Side-chain requirements of a minibinder against a UPF0145 protein

The site on the UPF0145 protein SAMEA3545396_00653 posed a problem of mixed chemistry. Its strands, helices and loops presented nonpolar side chains beside charged ones, so a binder had to cover greasy surface without stranding polar groups away from water. Variants of an 82-residue helical minibinder were ranked against this site, each made from and compared with the best design so far, termed the working design. Nothing was assayed; all structures and effects on binding were computed.

Target sequence: MLLLNIDYIPDKKIEALGLVKGSVVQAKSFGKDFMSGMKNLVGGEVEAYTDLLIQARQIATKRMVDDAQGLGADAVLNIRYTSSSIMQGAAEVTVYGTAVRIVG

Starting binder sequence: EPITYDDLERLARVILRNGAGSTEPYIRQLLDAVRARDLDAIADIADRGIEFMKEHPKADSSVDDLGVALGFAIQFVRQERQ

This is the structural model for those sequences.
Amino acid sequence: MLLLNIDYIPDKKIEALGLVKGSVVQAKSFGKDFMSGMKNLVGGEVEAYTDLLIQARQIATKRMVDDAQGLGADAVLNIRYTSSSIMQGAAEVTVYGTAVRIVG
Amino acid sequence: EPITYDDLERLARVILRNGAGSTEPYIRQLLDAVRARDLDAIADIADRGIEFMKEHPKADSSVDDLGVALGFAIQFVRQERQ
């Protein structure tokens, strides 16, 4: 899947398939009780839990790509990332773009 | 800053809006418990959600959102029981 933040593919003709998006909840800051509770979940591997919290854009992008693949897209264009606060220490990270098929 | 019931409600609603997949029963139960302001129910759903994640760590990508929700729920329960 080709991912671009521009609205065209050089030297290609495209067919727009529709808007696609992926969203994820990201924890940005947390106290010792949050980390202590989560250690039981991941078997005490703090690094694995930290990777989950840092990888919000990767997860959101994968969710958007899965939507685009379901439409039969060759690329997602005009990609934008946005973040909106849910509560102190947590945000919704969203990626969106236009799914397209290359036709020439 | 202290976590509030409203914070947890907002968090659960965002997750349901984004699609909870296999974790939907746990997120809905959390939302119901939070709306009822039932601290013991919140603790119970957090424990059961953790067991689900241990048994199904790769069920689908919604497990990541559940992990965030349960982390804040656990922190909230401990905050309120102090």
């Amino acid at each position: 899947m080709l991912l671009l933040n521009i609205d065209y593919i050089p030297d290609k003709k495209i067919e727009a398939l529709g808007l696609v998006k992926g969203s994820v909840v990201q924890a940005k800051s947390f106290g010792k009780d949050f980390m202590s509770g989560m250690k039981n979940l991941v078997g005490g591997e703090v690094e694995a839990y930290t990777d989950l919290l840092i990888q919000a854009r990767q997860i959101a992008t994968k969710r958007m790509v899965d939507d685009a693949q379901g439409l039969g897209a060759d690329a997602v264009l005009n990609i934008r990332y946005t973040s909106s606060s849910i509560m102190q220490g947590a945000a919704e990270v969203t990626v969106y773009g236009t799914a397209v098929r290359i036709v020439g | 800053e202290p976590i509030t019931y409203d914070d947890l409600e907002r968090l659960a609603r965002v997750i349901l809006r984004n699609g909870a997949g296999s974790t939907e029963p746990y997120i809905r139960q959390l939302l119901d418990a939070v709306r009822a302001r039932d601290l013991d129910a919140i603790a119970d759903i957090a424990d059961r959600g953790i067991e689900f994640m241990k048994e199904h760590p790769k069920a689908d990508s919604s497990v990541d959102d559940l992990g965030v929700a349960l982390g804040f729920a656990i922190q909230f329960v401990r905050q309120e029981r102090q």

The starting binder relied mainly on helices 1 and 4. Helix 1 lay against the target's strands around Val25, Ile86 and Glu92, while helix 4 reached from target Arg63 to Asp33. Helix 3 touched target Leu41.

The first candidate combined D7T, V14I, K54I and S62Q, and predicted binding moved sharply downward. In the working design, binder Asp7 had touched target Met87, Val14 had met target Ile86 and Glu92, Lys54 had rested on target Leu41, and Ser62 had grazed target Arg63. The candidate could not be placed reliably on the target, so its contacts offered no explanation.

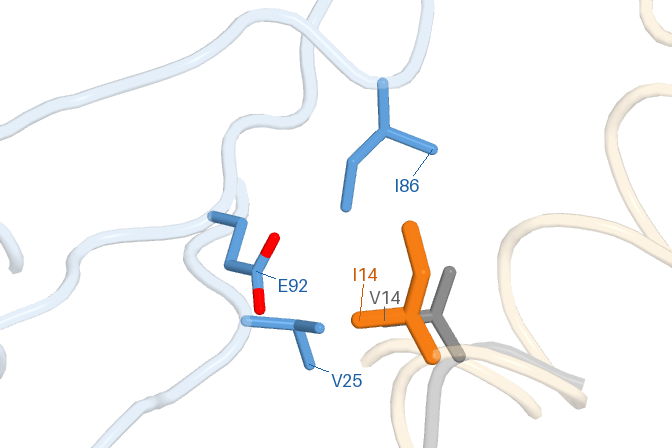
V14I near target Val25, Ile86 and Glu92, with the old side chain in gray, the new one in orange and target residues in blue. In every panel, a dashed line is a polar contact in that particular model; the text follows the consensus of the predictions, so the two can differ.

Set against the working design, L11A with V14R was predicted to bind far more weakly. Binder Leu11 had covered target Val25, Ile86 and Met87, with Val14 beside it on helix 1. No dependable pose emerged. Shrinking one nonpolar side chain and replacing its neighbor with a long, charged one plausibly disrupted this patch.

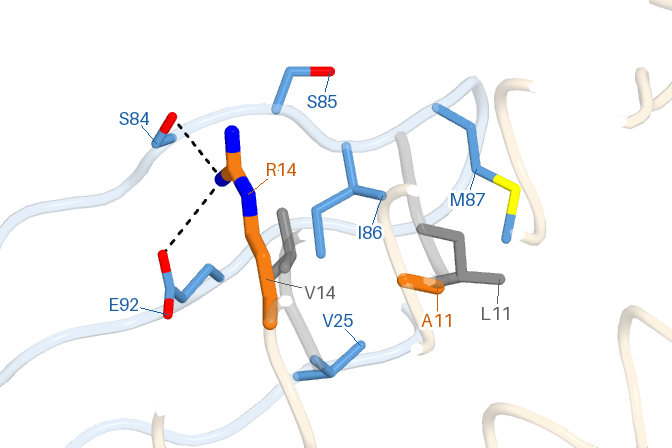
V14R and L11A beside target Val25, Ile86, Met87 and Glu92.

With D7E, R17N, Q29E and R78K in place, the target was expected to be engaged less well. Binder Glu7 still touched target Met87, and position 29 in helix 2 stayed outside the interface. Binder Asn17, however, lost the salt bridge to target Glu92, and Lys78 lay against target Asp33 without arginine's hydrogen bond to its backbone. The missing salt bridge was a likely contributor, although it was not tested alone.

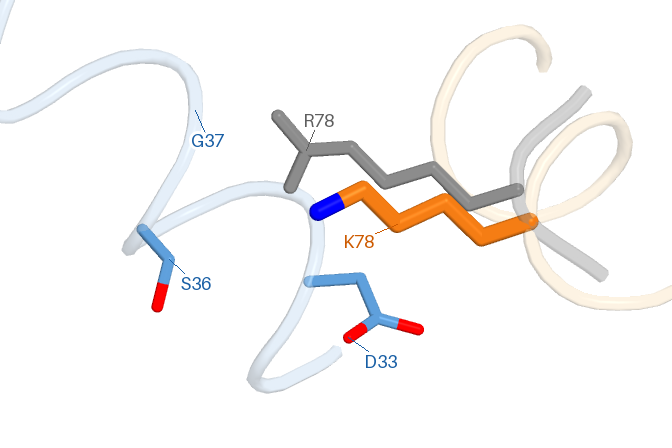
R78K with target Asp33, Ser36 and Gly37.

In silico, the combination of L11S, R17P, G71N and F72I greatly lowered affinity. It altered binder Leu11 and Arg17 on helix 1, along with Gly71, which had skimmed target Phe34 and Met38, and Phe72, whose ring had lain among target Ala27, Phe34, Met87 and Ala90. Lost nonpolar surface and a proline within a helix were both possible causes, but the pose was too uncertain to interpret.

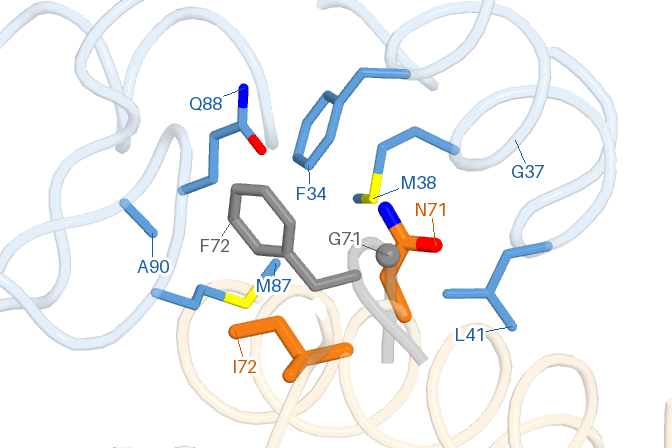
F72I and G71N among target Phe34, Met38, Met87 and Ala90.

Introduced together, L11D, N18M, Q75Y and R78K severely loosened predicted binding. Binder Asn18 had hydrogen-bonded to target Glu92, which methionine could not similarly do, while Gln75 and Arg78 had sat near target Asp33. Aspartate at binder position 11 put a charge where leucine had met nonpolar surface. Without a trustworthy pose, these liabilities remained inferences.

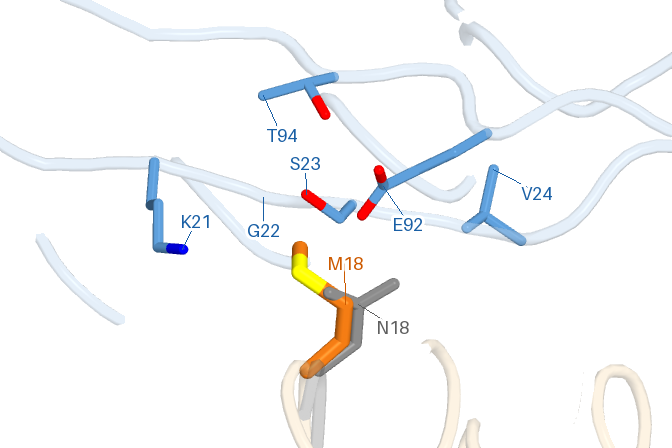
N18M near target Ser23 and Glu92, with the variant laid onto the earlier design's pose.

For D64M alone, the direction of predicted binding was upward. Binder Asp64, in helix 4, had lain against target Leu52 and Ile59. Methionine retained these contacts and added target Leu53. A flexible, nonpolar side chain presumably suited these neighbors better than a carboxylate, which is costly to withdraw from water. D64M was carried forward.

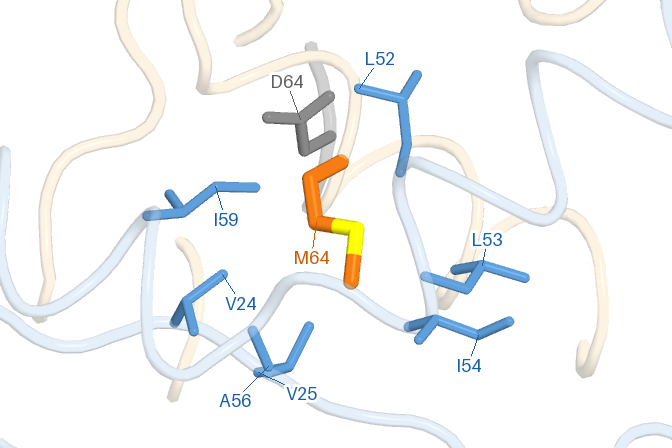
D64M among target Leu52, Leu53 and Ile59.

Relative to this new working design, E1D, D7W, N18Y and M64F gave weaker computed binding. Binder Asp1 stayed against target Gln88, and Trp7 hydrogen-bonded to that residue's backbone. Binder Tyr18 extended to target Val24 and Val25, and Phe64 to target Val24 and Ala56. Yet binder Ile3 lost target Met87, and Leu11 and Val14 lost target Ile86. The added bulk may have unseated helix 1, though no single mutation could be blamed.

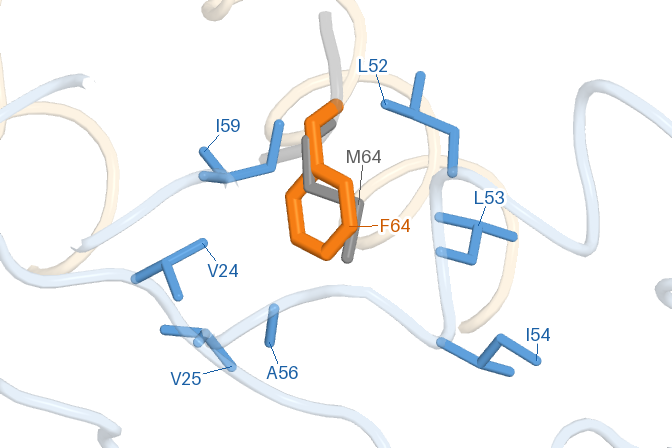
M64F with target Val24, Leu52, Leu53, Ala56 and Ile59.

With R10M, S61Q, M64T and G71F, the binder was predicted to engage the target less well. Binder Met10 still touched target Ile86 but lacked arginine's hydrogen bond to its backbone. Binder Gln61 kept the backbone hydrogen bond with target Arg63 but lost the additional one that serine had made. Binder Thr64 retained methionine's neighbors, and Phe71 settled against target Phe34 and Met38. New contacts apparently failed to offset the lost hydrogen bonds or the smaller side chain at position 64.

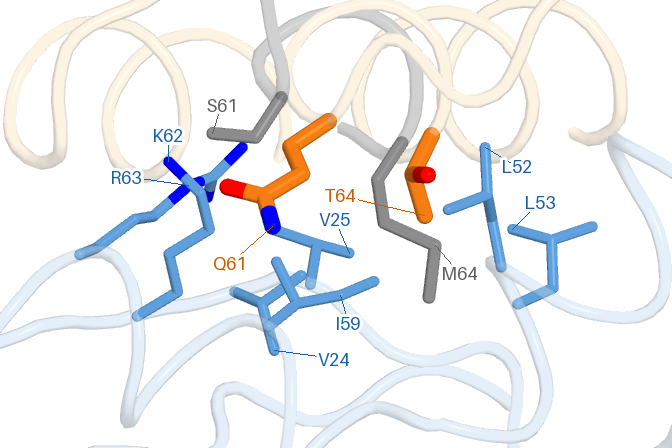
M64T and S61Q near target Leu52, Ile59, Lys62 and Arg63.

In silico, R17K left affinity about the same. Lysine preserved the salt bridge from helix 1 to target Glu92, suggesting that positive charge mattered more here than the shape of the group carrying it. The working design kept Arg17.

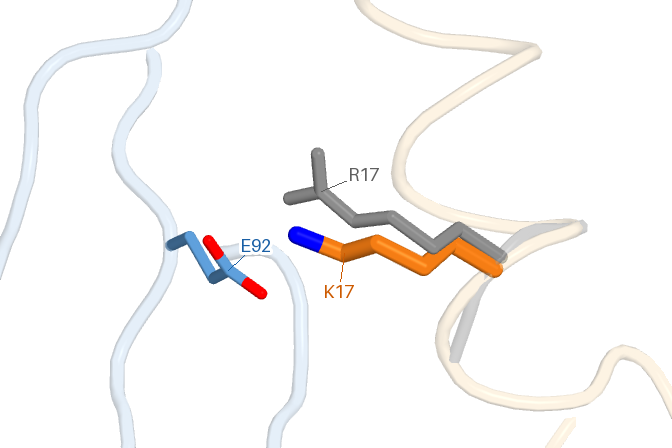
R17K opposite target Glu92.

Built into the working design, V14L loosened modelled binding. Leucine touched target Ile86 and Glu92 just as valine had, but neighboring binder Leu11 lost contact with target Met87. Because this mutation stood alone, it suggested a close fit in which even one extra carbon disturbed the seating of helix 1.

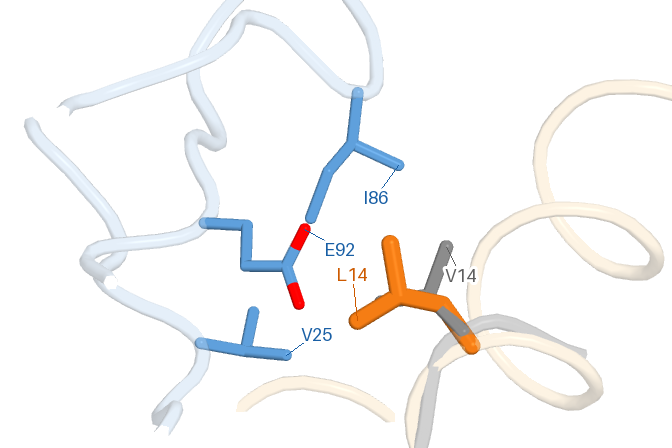
V14L beside target Val25, Ile86 and Glu92.

The combination of D7N, R10K, L11F and F72Y sent predicted binding steeply downward. Binder Asn7 remained on target Met87, while Lys10 hydrogen-bonded to the backbone of target Ser85 instead of Ile86. Binder Phe11 additionally reached target Ala90, and Tyr72 bonded to the backbone of target Gly89. Binder Val14 lost target Ile86, hinting at crowding along helix 1, but the contacts did not explain so large a decline.

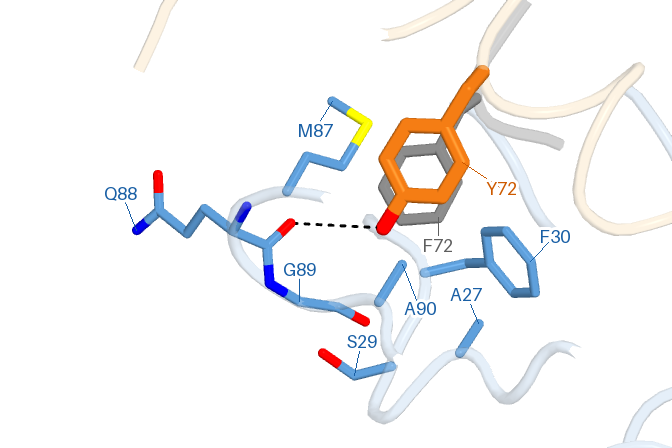
F72Y near target Met87, Gly89 and Ala90.

Compared with the working design, I50R with M64F was predicted to bind more strongly. Binder Arg50 touched target Leu41 as isoleucine had. Binder Phe64 kept target Leu52, Leu53 and Ile59 and added Val24 and Ala56, this time without the helix 1 losses seen when it accompanied other mutations. Fuller occupation of this nonpolar pocket was the likelier explanation, although I50R could have contributed. Both mutations were retained.

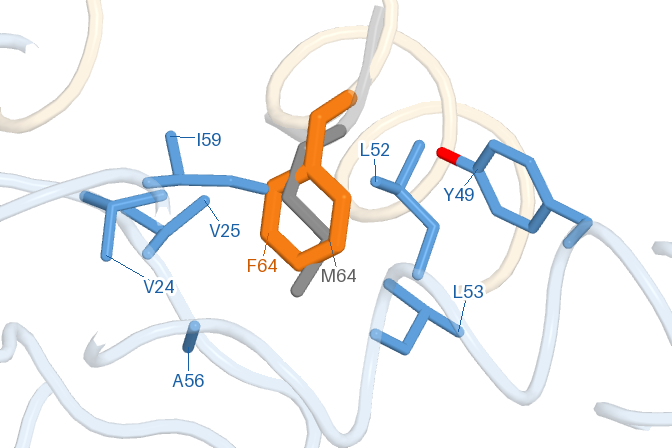
M64F among target Val24, Tyr49, Leu52, Leu53, Ala56 and Ile59.

With I3W, V14Y, V63M and V68L in place, modelled engagement of the target was far poorer. Binder Trp3 and Tyr14 gained hydrogen bonds to the target's Gln88 backbone and Glu92, respectively, while Met63 made no lasting contact. Binder Leu68 kept target Val25 but exchanged Tyr49 and Leu53 for Ala27 and Phe34. Meanwhile, binder Asp7, Leu11 and Ile15 lost target Met87, Ile86 and Val25, respectively, as though the larger residues had propped helix 1 away from the strands.

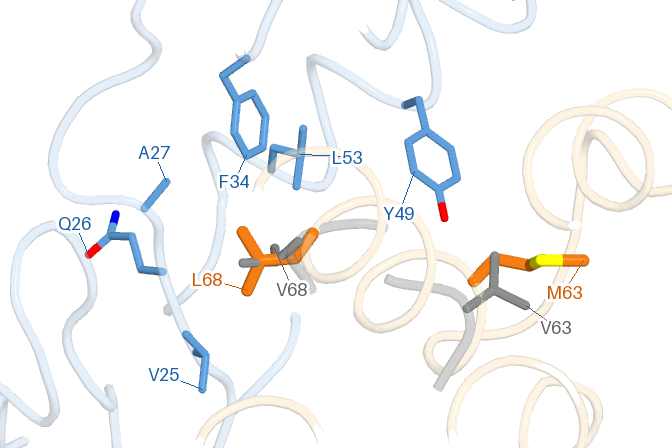
V68L and V63M with target Val25, Ala27, Phe34, Tyr49 and Leu53.

R10F with V14M was computed to lower affinity greatly. Both new side chains touched target Ile86, but the hydrogen bond to its backbone disappeared. Binder Leu11 also lost that residue, Ile15 lost target Val25, and Asp65 no longer bonded to the target's Val25 backbone. The result again fitted a preference for arginine at position 10 and a compact residue at 14, without separating their effects.

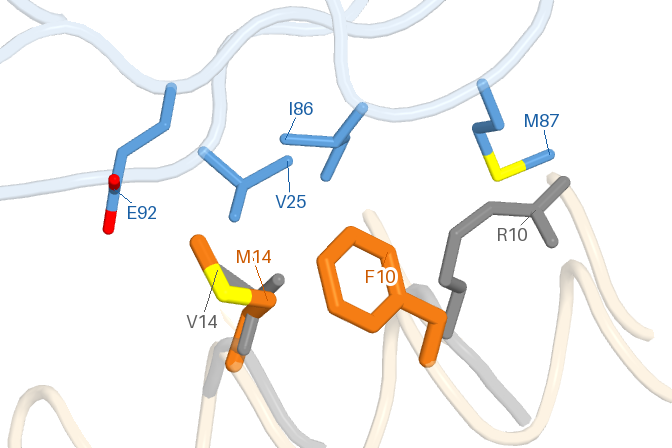
V14M and R10F beside target Val25, Ile86, Met87 and Glu92.

Placed alone in the working design, D65W drastically loosened predicted binding. Binder Asp65 had linked helix 4 to the target through a hydrogen bond to the Val25 backbone and a salt bridge with Arg63. Tryptophan lay against target Val24 and Val25 but made neither polar link. The pose shifted, and binder Leu11 and Ile15 lost target Val25. The carboxylate therefore appeared to hold the binder in register.

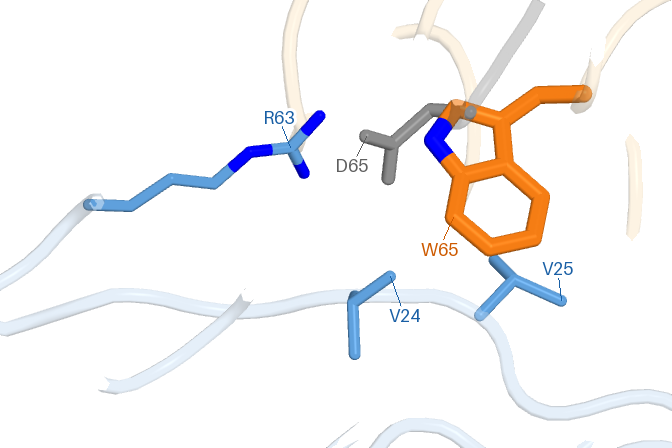
D65W near target Val24, Val25 and Arg63.

For E1S, R50F, M53E and R78K together, predicted binding moved upward. Binder Ser1 hydrogen-bonded to target Gln88, and Phe50 met target Gly37 and Met38 in place of Leu41. Binder Glu53, like the methionine before it, only brushed target Leu41. Binder Arg78 had by now been bonded to target Ser36, whereas lysine rested on Asp33. Elsewhere, binder Val68 gained target Ala27, Phe72 gained target Phe30, and Gln75 bonded to the backbone of target Gly31. An aromatic ring plausibly suited the surface left open by target Gly37, but the credit could not be divided. All four mutations were carried forward.

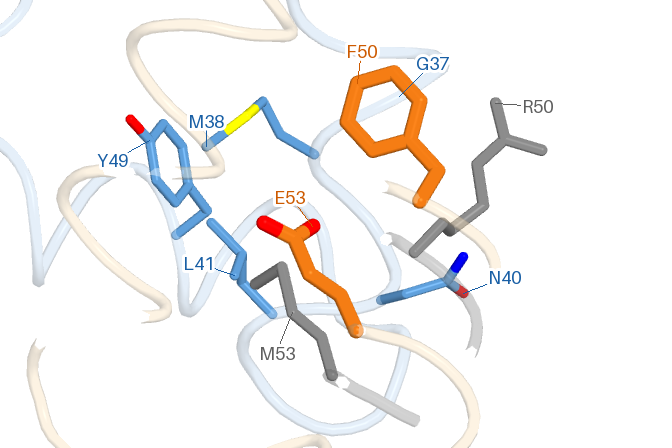
R50F and M53E with target Gly37, Met38 and Leu41.

Against that working design, D7E, R10M, L11E and K78Y gave far weaker predicted binding. The three original helix 1 residues had collectively contacted target Val25, Ile86 and Met87, and binder Lys78 had touched target Asp33. No reliable pose was obtained. A charge at position 11 and the loss of arginine's hydrogen bond at position 10 were reasonable suspects.

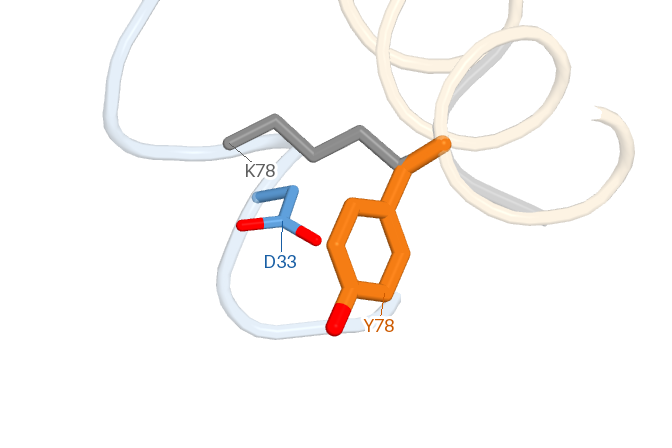
K78Y beside target Asp33, with the variant laid onto the earlier design's pose.

The best design overall was thus the candidate that added E1S, R50F, M53E and R78K. It differed from the start by E1S, I50F, M53E, D64F and R78K, ranked far above it, and had a confidently predicted interface.

Final binder sequence: SPITYDDLERLARVILRNGAGSTEPYIRQLLDAVRARDLDAIADIADRGFEFEKEHPKADSSVFDLGVALGFAIQFVKQERQ

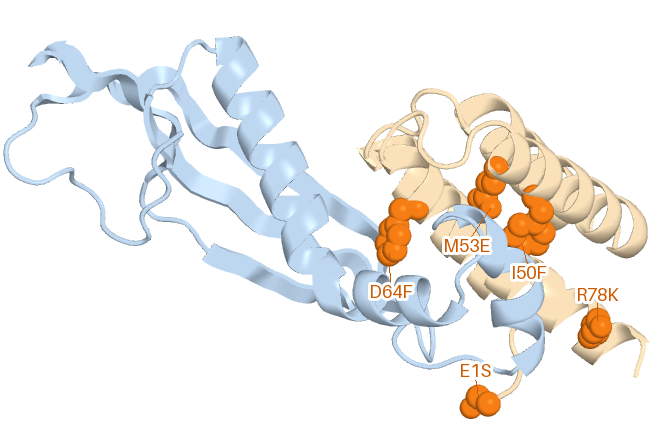
The final complex, with the target in pale blue, the binder in pale orange and side chains that differ from the start as orange spheres.

Taken together, the predictions favored a closely fitted helix 1, with binder Leu11, Val14 and Ile15 covering target Val25 and Ile86. Around this patch, they favored binder Arg10 bonded to the target's Ile86 backbone, and Asn18 and a positive residue at position 17 facing target Glu92. On helix 4, they favored a large nonpolar residue at position 64, against target Val24, Leu52 and Ile59, but aspartate at 65, paired with target Arg63 and the Val25 backbone. Binder Val68, Phe72 and Phe50 extended the nonpolar surface, although their separate contributions were not established. The changes to avoid, by these predictions, were enlarging Val14, trading polar anchors for bulk, and replacing Leu11, though the last was tested only alongside other mutations. Larger side chains were generally favored only where they left helix 1 seated on the target's strands.